Biochemist: The target is a DUF3788 family protein from a Saprospiraceae bacterium: MSEEPVISVFQDKDQMPDAQGLKIQLEDTYAYWNNIHDFVLDHYPKAVELWSFFSKKYGWGYRLKDKRRAIIYLTPYSGYFVVTMLFGPRALASVYASDIDPWIKKTLEEGKQYPEGKVLRIPVKDATWLDSIKKLIAIKLAF

The starting binder is a nanobody, numbered sequentially along its chain: QVQLQESGGGLVQAGGSLRLSCAASGNTFSKTIFGWYRQAPGKEREFVAAILSDGSTLYADSVKGRFTISRDNAKNTVYLQMNSLKPEDTAVYYCASIVKGYWGQGTQVTVSS

Modelled complex:
């Protein structure tokens, strides 16, 4: 369970989420979603936005990507969302070498090692991790 | 589109200071995230510092408190002020933007004891 992908609040394959539905589900945290979304597009305008229905189990997820990889995944829940990022070896080394919040380093250290790197999942229920997420995006975009 | 040119490297004694500059060309400087990376002989390129468009910063633990990254949007220039230099800071220093493939040519910093 703890290593399962996140499960979206949007479960209807035939109804791709729109801005209204997202705002209703995220409530106060909708502002943080937009802040992160706008940060990525302002700094990487080549990024492509994509809603995908991953399965009946996982529902609709949101990505900002380029042709090579996903930069960031956003998974909506009721009243919050989860940011998911994959860090390849060079980006991961930069995260560990940096002065980013120790909780992030500990979470990555304790996480499962995949051949392509490590996955970080951060629930965004308030502004606590917003600045750290932006710094992580900056590290990831360098690679 | 961003093109990057570093300058300000050189030879300095341990304990000394240098200021690196990275001149950036392009029309989106104020919205761009910049970073400094370095590569010592026989080692992998490593993160040194980053500055986000809102001015917030991130540093490698090995340089925090000694190095300061800054930006001057009027001059389209990013700086790395390096104080209390140590021989282990010897490396080629690269400026980078967040746009894939945009790295400067590098500037050599050599710190002698």
């Amino acid at each position: 369970m703890s290593e399962e992908p996140v499960i979206s609040v949007f479960q209807d394959k035939d109804q791709m989420p729109d801005a209204q539905g997202l705002k209703i589900q995220l409530e106060d945290t909708y502002a943080y979603w937009n802040n992160i979304h706008d940060f990525v597009l302002d700094h990487y305008p080549k990024a492509v936005e994509l809603w995908s229905f991953f399965s009946k189990k996982y529902g609709w997820g949101y990505r900002l990507k380029d042709k090579r990889r996903a930069i960031i995944y956003l998974t909506p829940y009721s009243g919050y969302f989860v940011v998911t990022m994959l860090f390849g070896p060079r980006a991961l080394a930069s995260v560990y070498a940096s002065d980013i919040d120790p909780w992030i380093k500990k979470t990555l250290e304790e996480g499962k090692q995949y051949p392509e790197g490590k996955v970080l999942r951060i629930p965004v229920k308030d502004a606590t991790w917003l600045d750290s997420i932006k710094k992580l995006i900056a590290i990831k975009l360098a690679f | 589109q961003v093109q990057l040119q570093e300058s300000g490297g050189g030879l300095v004694q341990a304990g000394g200071s240098l200021r690196l500059s990275c001149a950036a060309s392009g029309n989106t400087f104020s919205k761009t995230i910049f970073g400094w990376y370095r590569q010592a002989p026989g080692k992998e390129r490593e993160f040194v510092a980053a500055i986000l468009s809102d001015g917030s910063t991130l540093y490698a633990d090995s340089v925090k408190g000694r190095f300061t990254i800054s930006r001057d949007n009027a001059k389209n220039t990013v700086y790395l002020q390096m104080n209390s230099l140590k021989p282990e800071d010897t490396a080629v220093y690269y400026c980078a933007s967040i746009v894939k493939g945009y790295w400067g040519q590098g500037t050599q910093v050599t710190v002698s004891s």

Structural biologist: The structures are models, so every effect on binding is predicted rather than measured.

Biochemist: Do K31E, I98A and K100E together compromise binding relative to our starting template?

Structural biologist: Yes, predicted binding is far worse. In the template, binder Lys31 hydrogen-bonds through its backbone to target His43, Ile98 rests against target His43 and Leu141, and Lys100 lies near the target's like-charged Arg68. Glutamate might suit that neighbour, but the variant has no reliable placement, and no single mutation can be blamed.

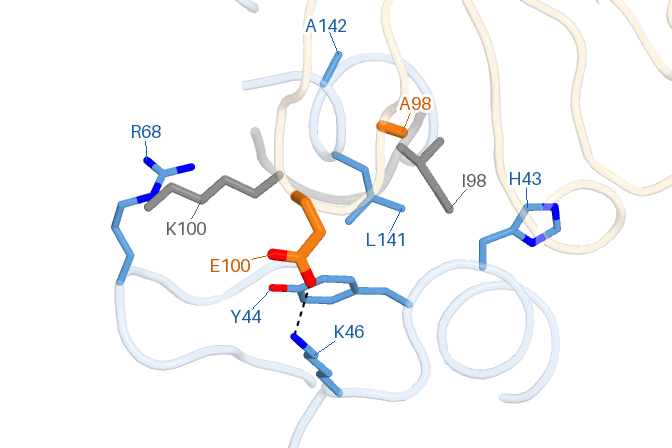
I98A and K100E near target His43, Arg68 and Leu141, with old side chains gray, new ones orange and target residues blue. Dashes in these pictures mark polar contacts in a single prediction; some don't hold up in repeat predictions, and the text doesn't count them.

Biochemist: How do S53I, L58F and I98V alter recognition of the target?

Structural biologist: Modelled recognition worsens sharply. In the template's CDR2 loop, Ser53 hydrogen-bonds to target His43, while Leu58 nestles among target Ser98, Asp99, Ile100, Lys135 and Ile139. Larger side chains might crowd these sites, but the variant's position is too uncertain to tell.

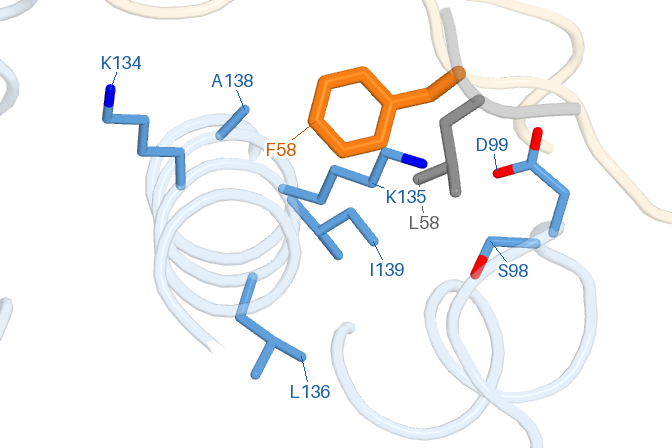
L58F beside target Ser98, Asp99, Lys135 and Ile139.

Biochemist: Does binding survive I33Q, S53G and L58I intact?

Structural biologist: No, it is predicted to weaken greatly. Ile33, in CDR1, normally touches target Phe39, His43 and Ala138. Making it polar or removing the binder's Ser53 hydroxyl could be costly, though no dependable complex emerges to show how.

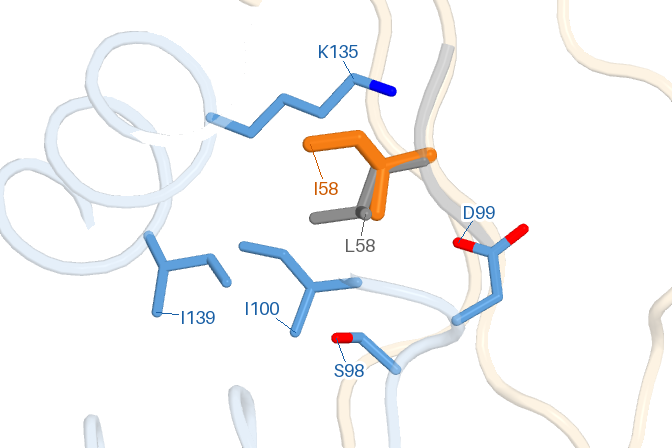
L58I overlaid on the template's pose, near target Ser98, Lys135 and Ile139.

Biochemist: Does S56L impair binding?

Structural biologist: No, it improves predicted binding, and this variant becomes the template. Ser56 in CDR2 has no consistent partner, whereas leucine reaches target Asp131 and Lys134, plausibly covering their side-chain carbons. Binder Asp54 also gains a salt bridge to that lysine. These gains apparently outweigh losing the Lys31 backbone bond to target His43 and Leu58's contact with target Asp99.

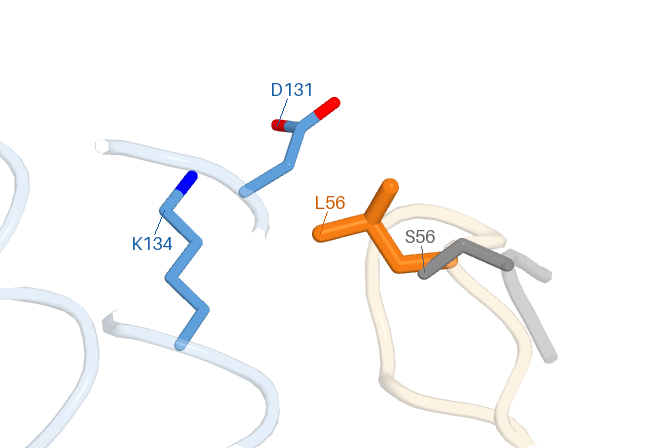
S56L beside target Asp131 and Lys134.

Biochemist: Does S53Y compromise binding relative to this template?

Structural biologist: Yes, severely, in the model. Tyrosine still touches target His43, but hydrogen-bonds to it through the backbone, and binder Leu58 regains target Asp99. The ring probably cannot put its hydroxyl where serine's sits, although the contacts hardly explain so large a drop.

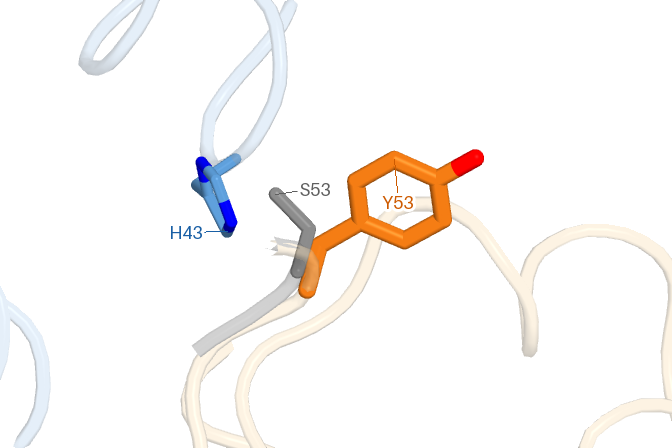
S53Y beside target His43.

Biochemist: What do S53L, L58G and Y59D do to recognition?

Structural biologist: Predicted recognition is much poorer, with no trustworthy binding arrangement. The binder gives up its Ser53 hydroxyl and Leu58 side chain. Its Tyr59 normally lies against target Asp99 and holds it through backbone hydrogen bonds, so aspartate there might add charge repulsion.

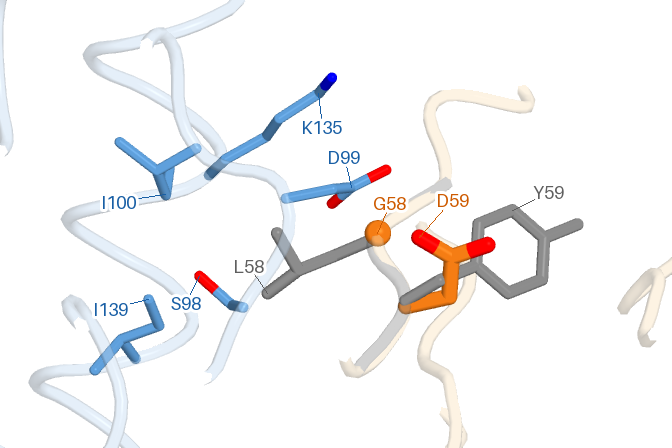
L58G and Y59D overlaid on the template's pose, near target Asp99, Lys135 and Ile139.

Biochemist: Does binding survive L58D, V99Q and K100W?

Structural biologist: No, it is expected to weaken drastically. A charge replaces binder Leu58 beside target Ile100 and Ile139, and a polar group replaces CDR3's Val99 against target Tyr44. Binder Lys100 has no regular partner in this template. Lost hydrophobic packing is plausible, but the variant cannot be placed reliably.

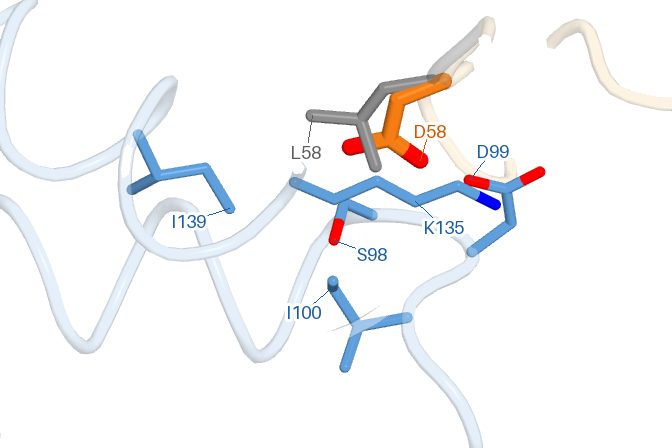
L58D overlaid on the template's pose, near target Asp99, Ile100 and Ile139.

Biochemist: Does S53V impair binding?

Structural biologist: Yes, computed binding is impaired. Valine stays against target His43 but cannot supply serine's hydrogen bond, suggesting that packing alone is a poor substitute.

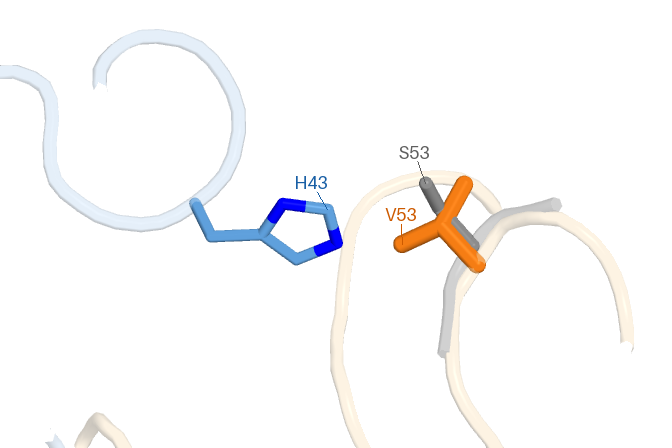
S53V beside target His43.

Biochemist: Does L58I alone compromise binding?

Structural biologist: No, it's a predicted improvement, and it joins the template. Isoleucine keeps target Lys135 and Ile139 while letting go of Ser98 and Ile100, and binder Leu56 now also reaches target Lys135. Branching nearer the backbone may fit this helix better. That points toward I33Q or S53G in the earlier triple, though its template differs.

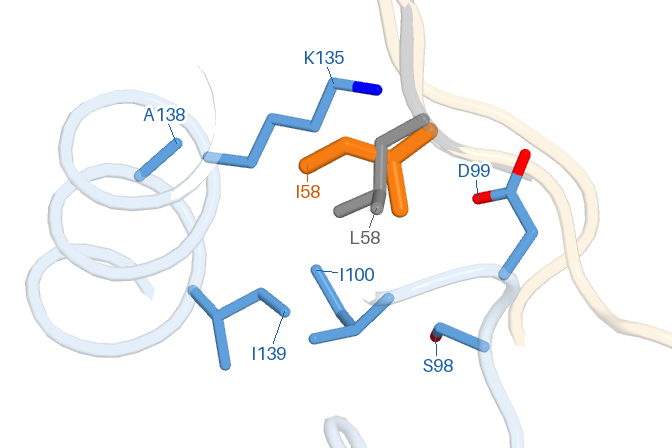
L58I among target Ser98, Ile100, Lys135 and Ile139.

Biochemist: How does L56T alter recognition?

Structural biologist: It worsens greatly in the prediction. Threonine retains target Lys135 but loses Asp131 and Lys134. Binder Asp54's salt bridge disappears too, as does the packing of Tyr59 against target Asp99 and of framework Asp61 against target Ser98. Leucine's reach seems to steady the wider interface.

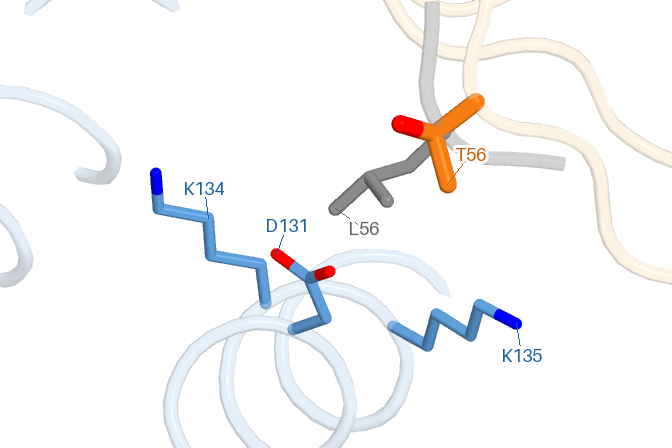
L56T beside target Asp131, Lys134 and Lys135.

Biochemist: Does binding survive I33V intact?

Structural biologist: No, modelled binding weakens. Valine, one carbon smaller, still meets target His43 but no longer reaches Ala138, probably leaving a small gap.

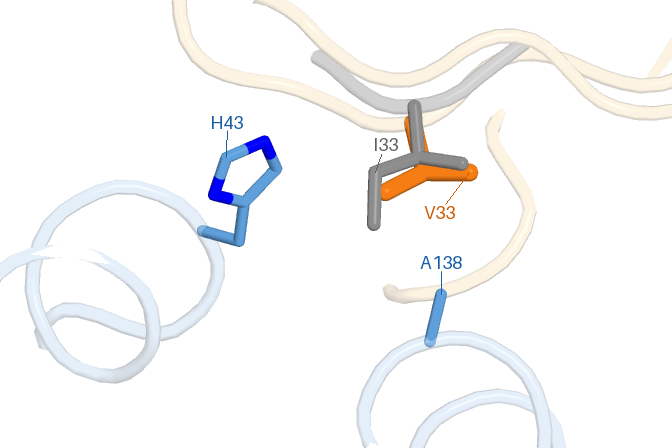
I33V beside target His43 and Ala138.

Biochemist: Does L56F impair binding?

Structural biologist: Yes, the predicted loss is large. Leucine fits against target Asp131, Lys134 and Lys135, whereas phenylalanine yields no convincing complex. Both are hydrophobic, so the rigid ring may be too bulky.

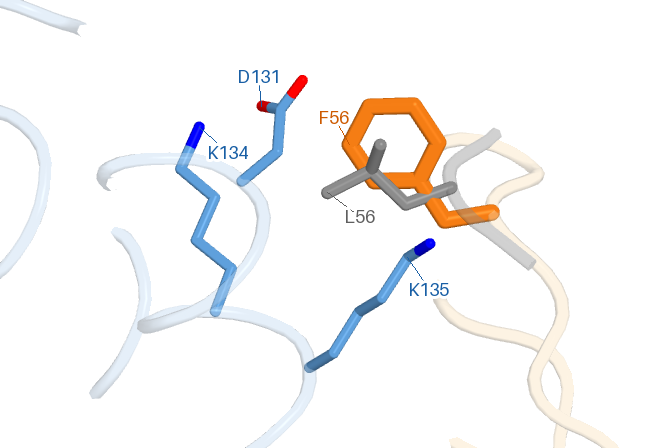
L56F beside target Asp131, Lys134 and Lys135.

Biochemist: Do K31R, L56K and Y59R compromise binding?

Structural biologist: Yes, computed binding is far worse. In this template Lys31 forms a salt bridge with target Asp42, and Tyr59 lies against target Asp99. Arginines might suit those acids, but L56K puts positive charge beside target Lys134 and Lys135. With the variant's placement unresolved, repulsion is only a guess.

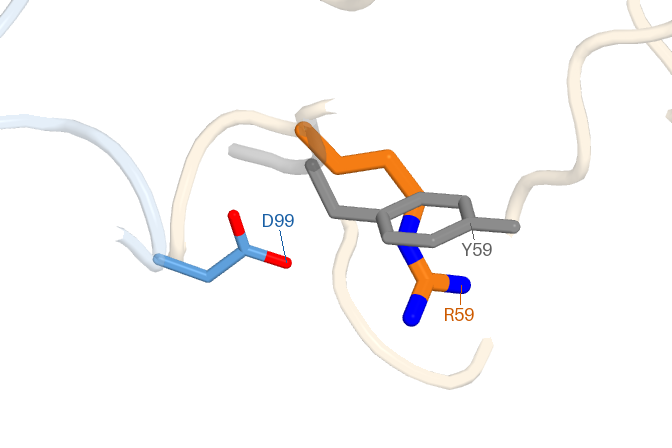
Y59R beside target Asp99.

Biochemist: How does L56R change recognition?

Structural biologist: Predicted recognition falls steeply, leaving no credible docking arrangement. Arginine probably sacrifices leucine's nonpolar fit while bringing like charge toward target Lys134 and Lys135.

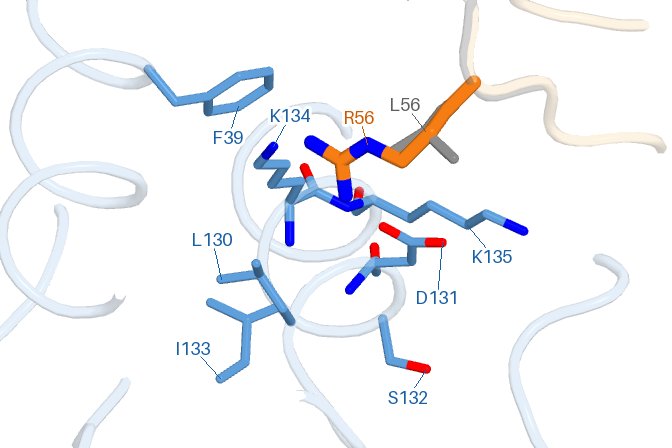
L56R overlaid on the template's pose, near target Asp131, Lys134 and Lys135.

Biochemist: Does binding survive T32I, I98V and K100E?

Structural biologist: Yes, and it is predicted to improve, so all three enter the template. Binder Val98 touches target Ala142 just as isoleucine does, while binder positions 32 and 100 have no persistent contact before or after. The contacts don't explain the gain, and no one mutation can take credit.

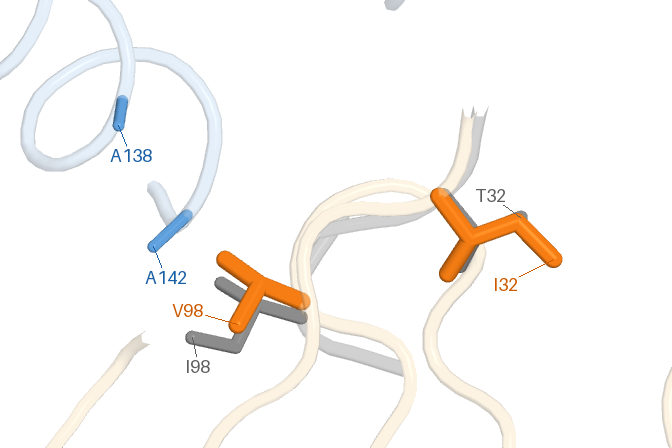
I98V and T32I with target Ala138 and Ala142.

Biochemist: Does S53A impair binding?

Structural biologist: Yes, it is expected to bind less well. Alanine touches target His43 but loses the hydrogen bond. Since even a small replacement suffers, the hydroxyl itself probably matters.

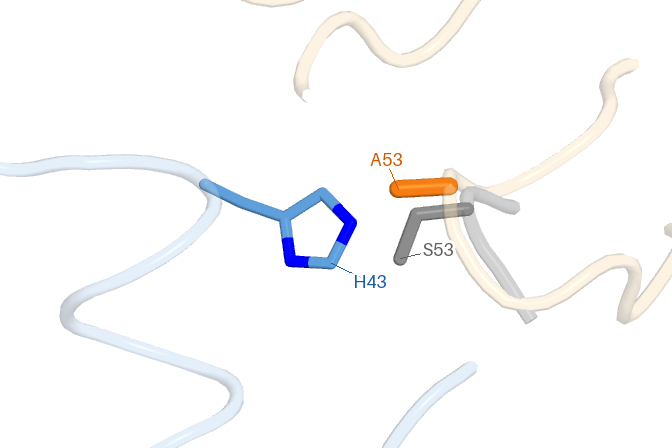
S53A beside target His43.

Biochemist: Does I33V compromise binding on the current template?

Structural biologist: Yes, and here the predicted loss is large. Again valine keeps target His43 and loses Ala138, though the contacts don't reveal why the penalty is greater now.

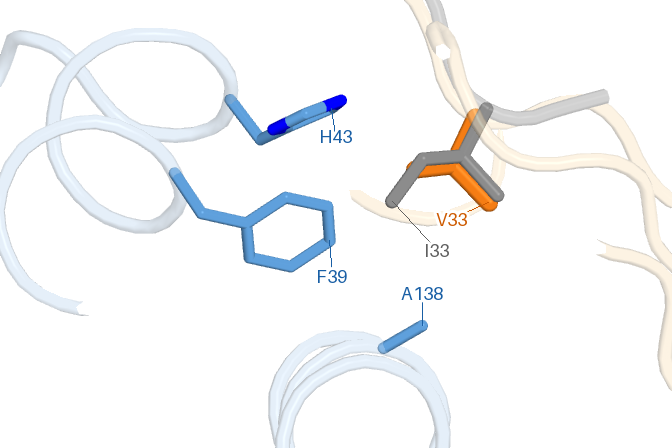
I33V near target Phe39, His43 and Ala138.

Biochemist: Which design is best overall?

Structural biologist: The one carrying T32I, S56L, L58I, I98V and K100E. Its interface is confidently modelled, and its predicted binding is far better than the starting nanobody's.

Its sequence is: QVQLQESGGGLVQAGGSLRLSCAASGNTFSKIIFGWYRQAPGKEREFVAAILSDGLTIYADSVKGRFTISRDNAKNTVYLQMNSLKPEDTAVYYCASVVEGYWGQGTQVTVSS

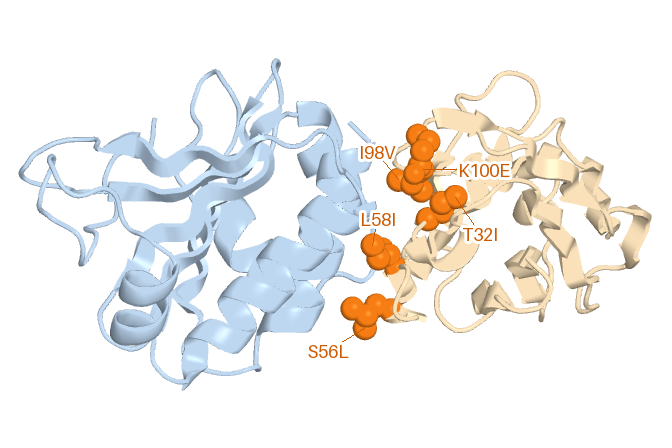
The final complex, with the target pale blue, the binder pale orange and side chains that differ from the start as orange spheres.

Biochemist: So what does this target want from a binder?

Structural biologist: The predictions favor a closely fitted CDR2. That means leucine at 56 against target Asp131, Lys134 and Lys135, isoleucine at 58 against target Lys135, and serine at 53 to hydrogen-bond with target His43. In CDR1, they favor isoleucine at 33, long enough to reach target Ala138.

Other modelled contacts support these, though no variant tests them singly. Binder Asp54, Asp61 and Lys64 form salt bridges with target Lys134, Lys105 and Asp99, respectively. The backbones of binder Tyr59 and Asp61 pair with target Asp99 and Ala97. Binder Leu52 covers target Phe39, while the CDR3 valines at 98 and 99 meet target Ala142, Tyr44 and Leu141.

The predictions argue against replacing binder Ser53, shortening Ile33, or putting threonine, phenylalanine or arginine at 56. Glycine, aspartate and phenylalanine at 58 also look risky, though they appear only alongside other mutations. Where the binder packs, side-chain shape seems to matter as well as hydrophobicity.